# Minibinder variants against an AraC effector-binding domain

## The starting design and its interface

The starting design is an 80-residue helical minibinder set against a bacterial AraC effector-binding domain-containing protein.

Starting design: EPEDLSPEDAREVDRAEARLARHGFDPGKTYFGFIMAIASGELPKVLKVFREASDADLPAAWQRMAELFRPFKRKAFGDR

Target: MSAFDALEFTEVQVPAVLAAQMPGECGPDPAAISNAMRTAFERLAGFLRQHKLSPSGPPRAIYTAHGPQGVKFVVAIPIPAPPAATRTIGPGFVGTIPGGKAMRFTHRGPYANLRNTYGQITEFLKAKGLMKTEADWARYMPMWEEYLNDPQTTPEAELMTYIYLPASP

Backbone model:
Amino acid sequence: MSAFDALEFTEVQVPAVLAAQMPGECGPDPAAISNAMRTAFERLAGFLRQHKLSPSGPPRAIYTAHGPQGVKFVVAIPIPAPPAATRTIGPGFVGTIPGGKAMRFTHRGPYANLRNTYGQITEFLKAKGLMKTEADWARYMPMWEEYLNDPQTTPEAELMTYIYLPASP
Amino acid sequence: EPEDLSPEDAREVDRAEARLARHGFDPGKTYFGFIMAIASGELPKVLKVFREASDADLPAAWQRMAELFRPFKRKAFGDR
């Protein structure tokens, strides 16, 4: 089975969604990204608690820039309505995440294996003439991960993560 | 309402995560569990559960933790 035959892919129309959001940025290395992401999700959790917000859909990690200076991202969780109170401390905010036409790829299994799926996506895009070099990933921002199941109670082999890229830069 | 975890609560979370890791729990799962405890507002109850549990009771404590914020998790994930 070739890498392309194993890669689950579809085109979708993604709806716009209201979300609680926490921005982050870091240097370009994987450990820095992982640490910044953990910190951002901790701060998003505090933001939800502070404003008594409840989710209305799965959490997302949205990458908005990637380059030699580093990575910019937003972690987010959809919410059904804006908060009643407007007291804001720190960088957390509520806003609409835009929708649009996207390429959706499915990652099944442990989060530690996401790098393998991104490798398959890279080869898929190169084979389609949609990517020439790794630097072309910057043209597909914003791209995001959506974590569909509860990792606390879901066996690792059953975890599902969607990866979304804009359908065309 | 608290703006950040107190340093004591943060250390207690770190100790609980380390304890669970030593007893074979997946660090990714335990990290996510404590994130959900914070977001749901159930962290004080979760910390009490782990504070009172013996090492032999850690699987039951883990299950109790998941129960405490299950309604919150259902809003995020549904029945997936």

All structures and outcomes here come from prediction, and none rests on a measured affinity.

In binder helix 2, Y31, I35, I38 and A39 lie along the target helix carrying R38, E42 and A45, while binder K29 and F32 reach the target loop around P151. Helix 4 spans two target loops. Its F72, K75 and A76 gather around target P55, and its W62, F69, K73 and F77 line the target stretch from L148 to Q152. At the binder's N-terminus, E1 pairs with target K52 and E3 rests against target I89.

Each design adds substitutions to the running best, which at first is the starting design. Substitutions always refer to the binder.

## Around target Q152 and the binder's N-terminus

With W62S in place, the target is predicted to be engaged less well than by the running best. The tryptophan in helix 4 lies against target Q152, whereas serine makes no lasting contact. Binder K29 also loses its hydrogen bond to the backbone of target T154, and binder A39 leaves target L48. A large side chain here probably helps to seat the binder, and W62 stays.

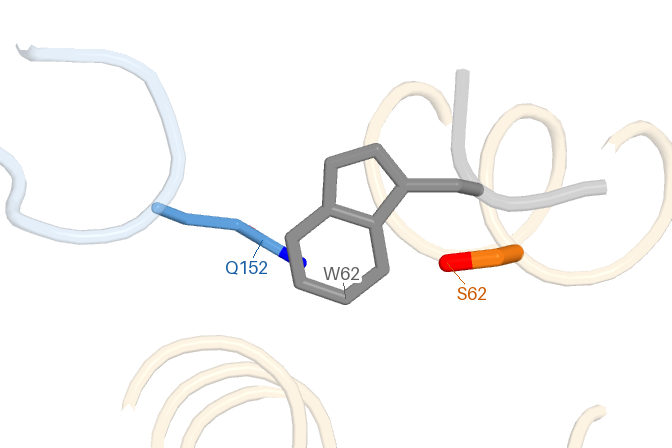
W62S beside target Q152, with the old side chain in gray, the new one in orange and the target in blue. Each close-up shows one of several predicted models, with close polar atoms joined by dashes; some don't hold up in repeat predictions, and the text doesn't count them.

It seems from the prediction that the E3G variant binds about as strongly as the running best. This loop position gives up target I89 and only grazes target G46 and Q50, while binder R80 no longer leans on target L148. The glutamate appears to contribute little, and the substitution is not kept.

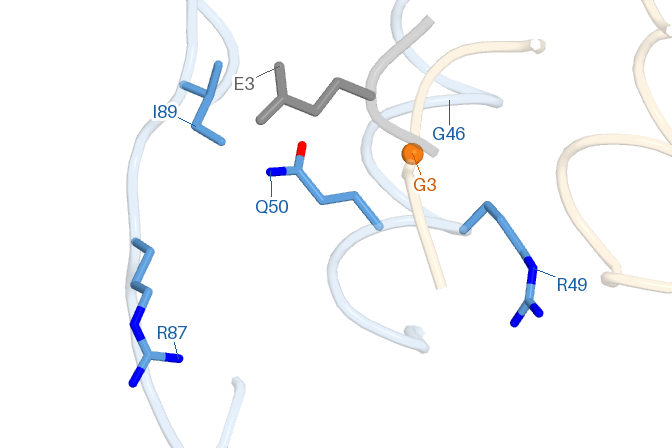
E3G with target G46, R49, Q50, R87 and I89.

The predicted binding call for F69Q is a gain. The phenylalanine in helix 4 sits against target Q152, which the glutamine merely brushes. Elsewhere, binder I35 picks up target F41, and binder R80 loses its hydrogen bond to the backbone of target L148. An amide may suit this polar neighbourhood better than a phenyl ring, but the contacts do not clearly explain the gain. F69Q is carried forward.

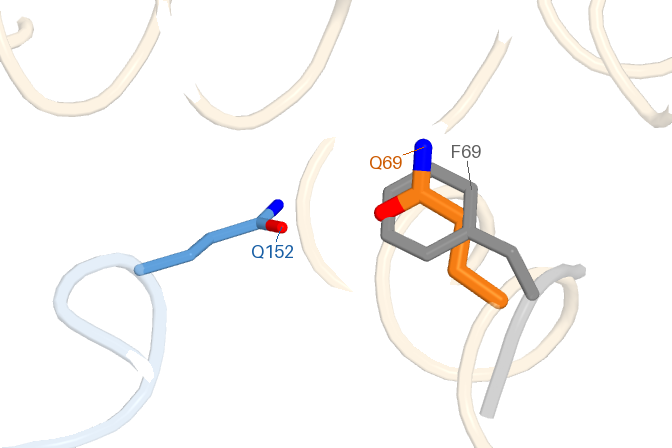
F69Q beside target Q152.

Relative to the running best, E3N/F32V does not alter the modelled association with the target. Binder E3, which now lies against target G46, gives way to an asparagine with no stable partner. In helix 2, valine meets target P151 as the phenylalanine does, so a smaller hydrophobic group seems sufficient there. Neither substitution is kept.

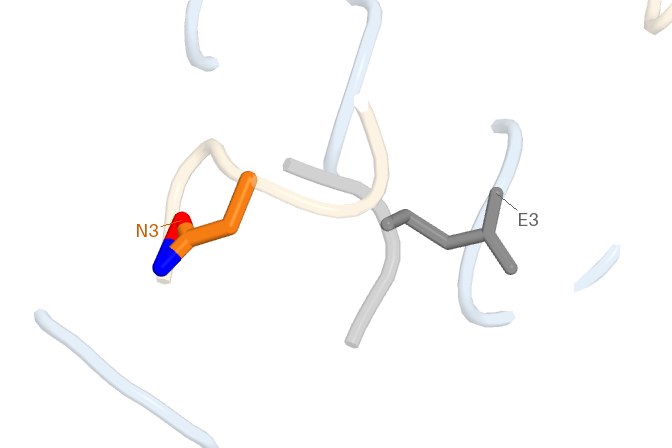
E3N, with the old binder overlaid on the new pose and no target residue near enough to draw.

## Helix 4 at the target's P55 and D150 loops

In the presence of E3S/F72N/F77L, predicted binding appears greatly diminished. The binder adopts a different pose. F77 normally nestles among target P59, L148, N149 and D150, but leucine holds none of them. N72 leaves target P55 and only skims the target's own Q69, and S3 loses target G46. Removing both aromatic rings from helix 4 is the likely cause, although their effects cannot be separated. The running best stands.

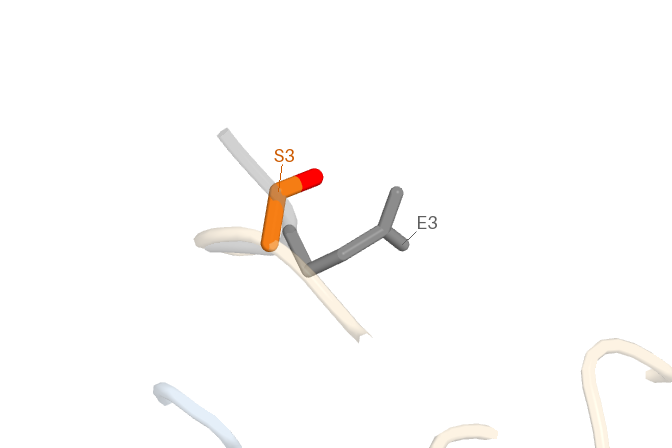
E3S, with the old binder overlaid on the new pose and no target residue near enough to draw.

In this binder, K75L/A76M is not expected to alter binding. Both helix 4 positions remain against target P55. Position 75 loses its backbone hydrogen bond with target G57, while the methionine extends to target P59 and I77. The added hydrophobic contact may offset the lost bond, or neither may matter much. The pair is not carried forward.

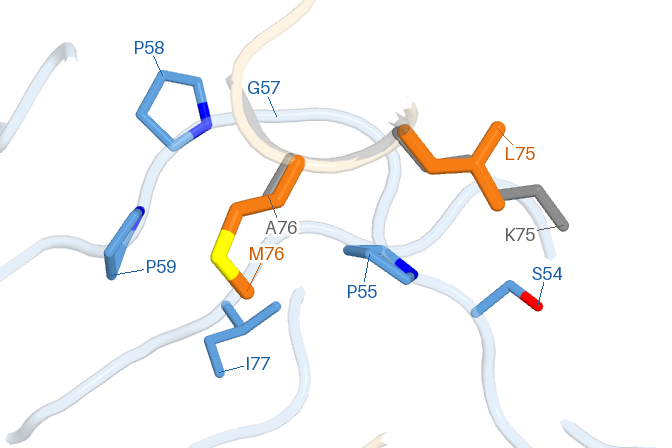
K75L/A76M with target P55, G57, P59 and I77 and their neighbours.

With K73F/K75L/A76M in place, the target is engaged less well in the model than by the running best. L75 and M76 make the same contacts as in the previous design, which singles out K73F. The lysine forms a salt bridge with target D150 and a hydrogen bond to target Q152. Phenylalanine touches both residues but can make neither bond, suggesting that this site needs polar pairing as well as contact. K73 stays.

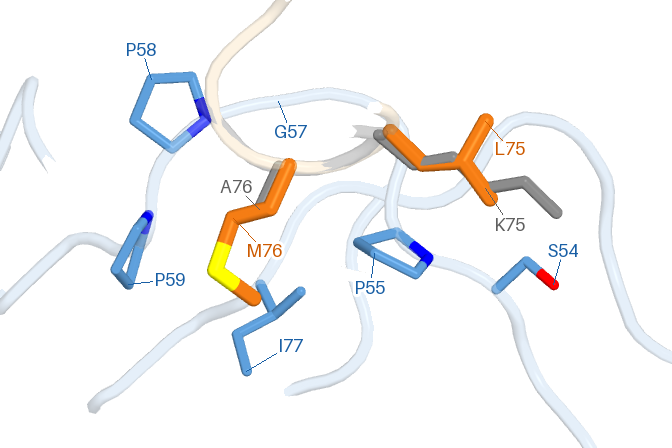
The K75L and A76M substitutions of K73F/K75L/A76M, near target P55, G57, P59 and I77.

It seems that the Y31L/A66V/K75Y variant, as modelled, binds less strongly than the running best. In helix 2, leucine remains against target R38 but lacks the tyrosine's hydrogen bond to that residue's backbone. In helix 4, V66 makes firmer contact with target Q152, and Y75 covers target S54 and P55 but loses the backbone bond with target G57. K75L/A76M sheds that same bond without a net cost, so Y31L is a plausible cause, though it is not isolated. None of these substitutions is kept.

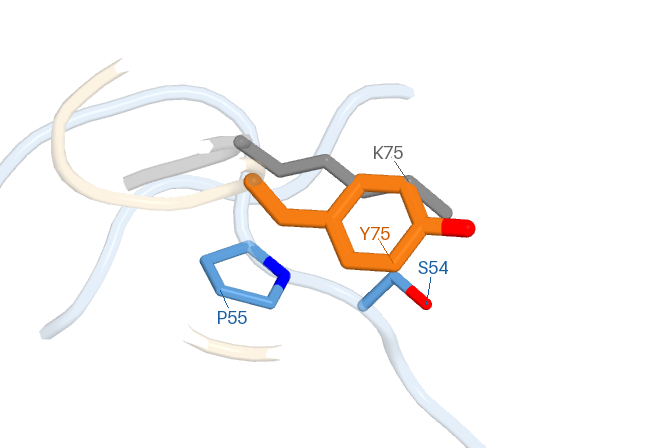
K75Y beside target S54 and P55.

## The binder's termini and the target helix around R43

The computed binding call for E3Y/A10R is a gain. Where glutamate meets only target G46, the tyrosine settles among target M22, R43, G46, F47, Q50, G90 and P91, a partly hydrophobic pocket suited to an aromatic ring. In helix 1, A10 has no steady partner, whereas arginine forms a salt bridge with target E42, despite the like charge of target R38 nearby. Binder I38 also gains contact with target E42. Either substitution or both could be responsible, and both enter the running best.

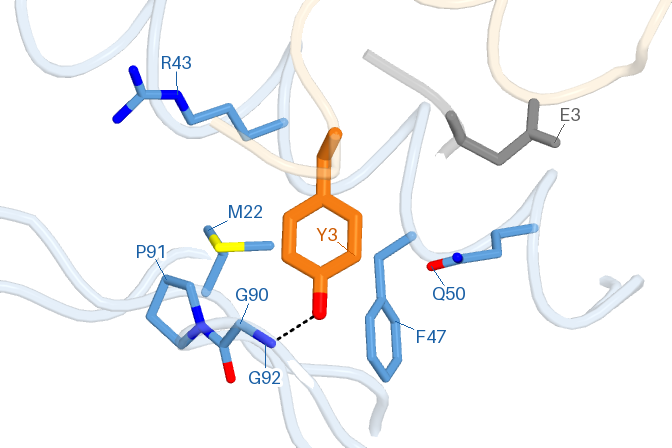
E3Y among target M22, R43, F47, Q50 and G90 to G92, with the old binder overlaid on the new pose.

Relative to the running best, Y3D/L5P weakens the predicted association. Aspartate keeps none of the tyrosine's pocket contacts, proline loses the leucine's light touch on target E42, and the salt bridge between binder D4 and target R43 disappears. A short, charged side chain is probably a poor replacement for the ring, and proline may also restrict the loop's shape. Y3 and L5 stay.

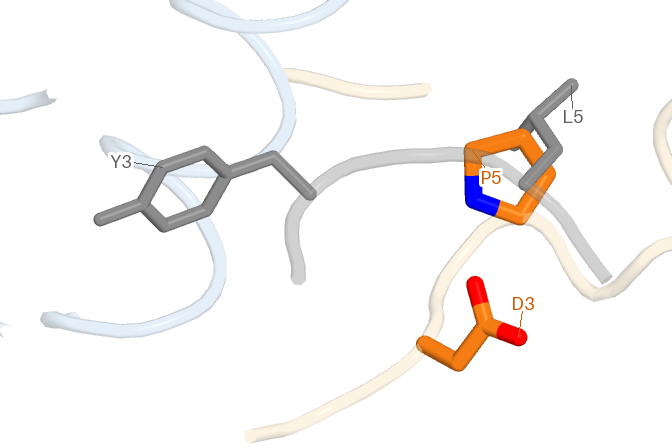
Y3D/L5P, with the old binder overlaid on the new pose and no target residue near enough to draw.

In the presence of D4V/F72N/R80W, computed binding appears sharply diminished. The variant cannot be placed reliably on the target, so its contacts are unknown. In the running best, D4 pairs with target R43, F72 lies against target P55, and the terminal R80 just reaches target L148 and N149. Valine cannot form the salt bridge, and F72N also features in the large loss with E3S/F72N/F77L. That casts suspicion on F72N without isolating it. The design is set aside.

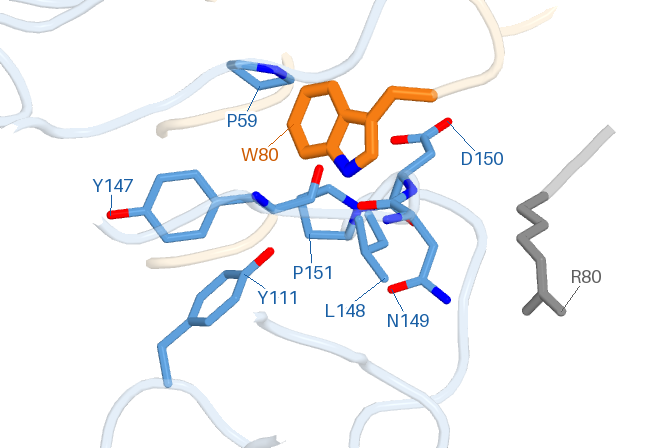
R80W near target P59, Y111 and Y147 to P151, with the variant overlaid on the earlier design's pose.

## Helix 4 along the target loop from L148 to T153

In this binder, F72V/K73M is predicted to reduce binding. Valine still meets target P55, and binder K75 regains a backbone hydrogen bond with target G57 that the running best now lacks. Methionine stays against target D150, but without the salt bridge or the hydrogen bond to target Q152. This echoes K73F, although the smaller side chain at position 72 may share the blame. Neither substitution is kept.

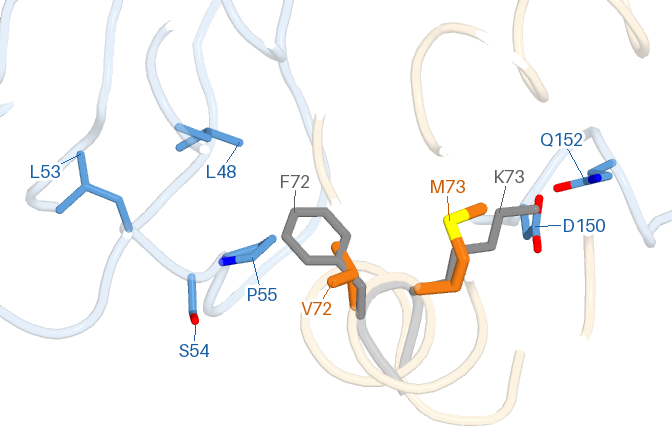
F72V/K73M with target L48, L53, S54, P55, D150 and Q152.

With W62Y in place, the target is expected to be engaged about as well as by the running best. Tyrosine preserves the contact with target Q152 and adds hydrogen bonds to it, with no evident benefit. Taken with W62S, this suggests that aromatic bulk matters more here than hydrogen bonding. The running best retains W62.

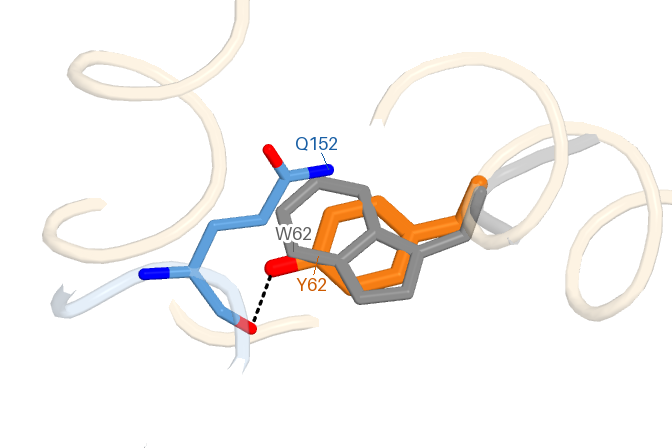
W62Y beside target Q152.

It seems from the model that the E1S/A66I/R80Q variant binds more strongly than the running best. In helix 4, alanine scarcely reaches target Q152 and T153, whereas isoleucine fits against both. S1 sits against target R43, which E1 only grazes at this stage, and Q80 gives up the arginine's faint contact with target L148 and N149. Binder Y3 gains a hydrogen bond to target H51 and leaves target G90, while binder I35 leaves target F41. Better filling at position 66 is a reasonable explanation, but the terminal substitutions may contribute. All three are carried forward.

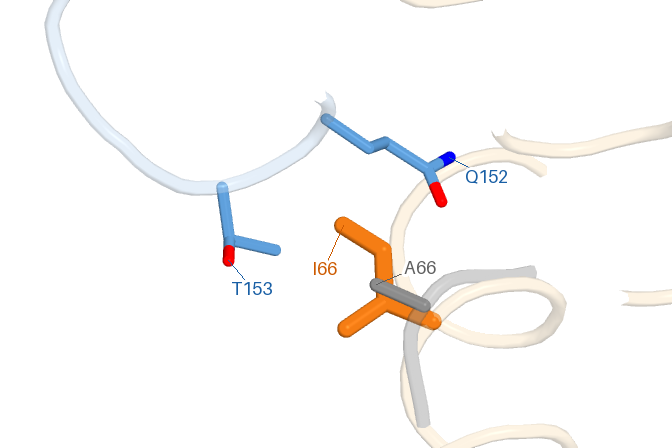
A66I beside target Q152 and T153.

The predicted binding call for L5M/F77W is no change. In the N-terminal loop, methionine firms up the contact with target E42, while binder I38 loses its own. Tryptophan keeps the phenylalanine's partners, adds target P58 and P151, and forms a hydrogen bond to the backbone of target Y147. The site apparently accepts a larger ring, though the contacts do not explain why no gain follows. The pair is not kept.

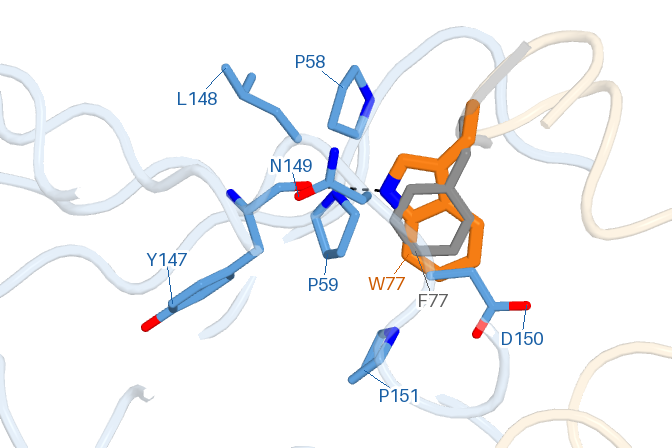
F77W among target P58, P59 and Y147 to P151.

Relative to the running best, I66M leaves the computed association essentially unaltered. Methionine holds target Q152 but not T153, so the latter contact appears dispensable when a sizeable hydrophobic side chain occupies the position. I66 stays.

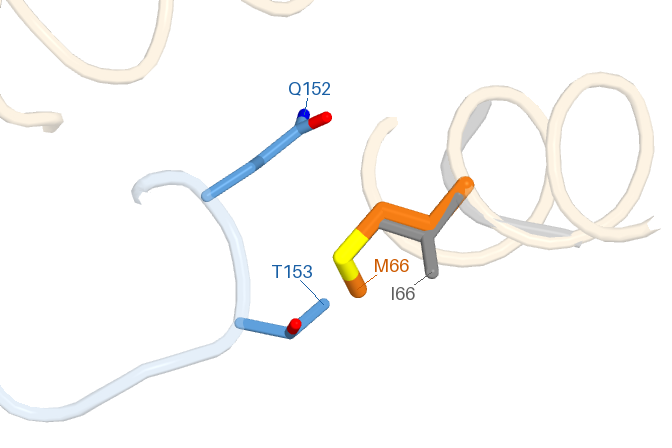
I66M beside target Q152 and T153.

## The whole interface

The best design overall carries E1S/E3Y/A10R/A66I/F69Q/R80Q. It is predicted to bind far better than the starting design, and its interface is modelled with confidence.

Its sequence: SPYDLSPEDRREVDRAEARLARHGFDPGKTYFGFIMAIASGELPKVLKVFREASDADLPAAWQRMIELQRPFKRKAFGDQ

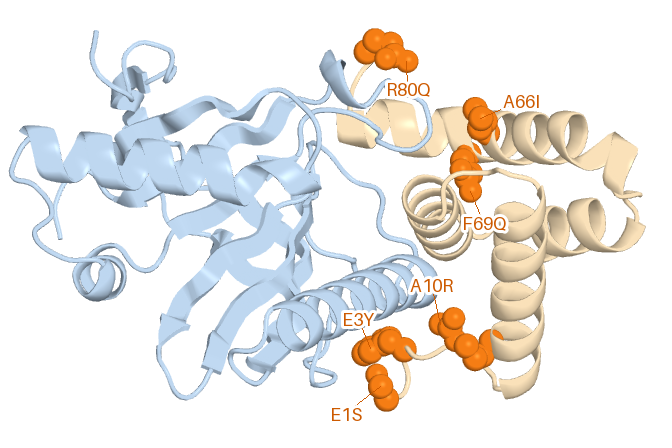
The whole complex, with the target in pale blue, the binder in pale orange and the side chains that differ from the start as orange spheres.

## What the target wants from a binder

Along helix 4, the predictions favor aromatic side chains around a charged anchor. Binder K73 pairs with target D150 and Q152. Position 77 takes phenylalanine or tryptophan between target P59 and the L148 loop, position 62 takes tryptophan or tyrosine against target Q152, and F72 is best left against target P55. Near target Q152, isoleucine or methionine suits position 66, and glutamine is preferred to phenylalanine at 69.

Along the target helix, the favored combination is binder Y3 in the pocket by target M22, F47 and P91, together with binder R10 opposite target E42. The best design also keeps binder D4 paired with target R43, and binder Y31 bonded to the backbone of target R38. Binder positions 5, 32, 75 and 76 tolerate some hydrophobic replacements, with no predicted gain.

The clearest things to avoid are a very small side chain at position 62 and a nonpolar one at 73. The predictions also disfavor designs that remove the rings at 3, 31, 72 or 77, take the charge from D4 or put proline at 5, although that evidence comes from combined substitutions.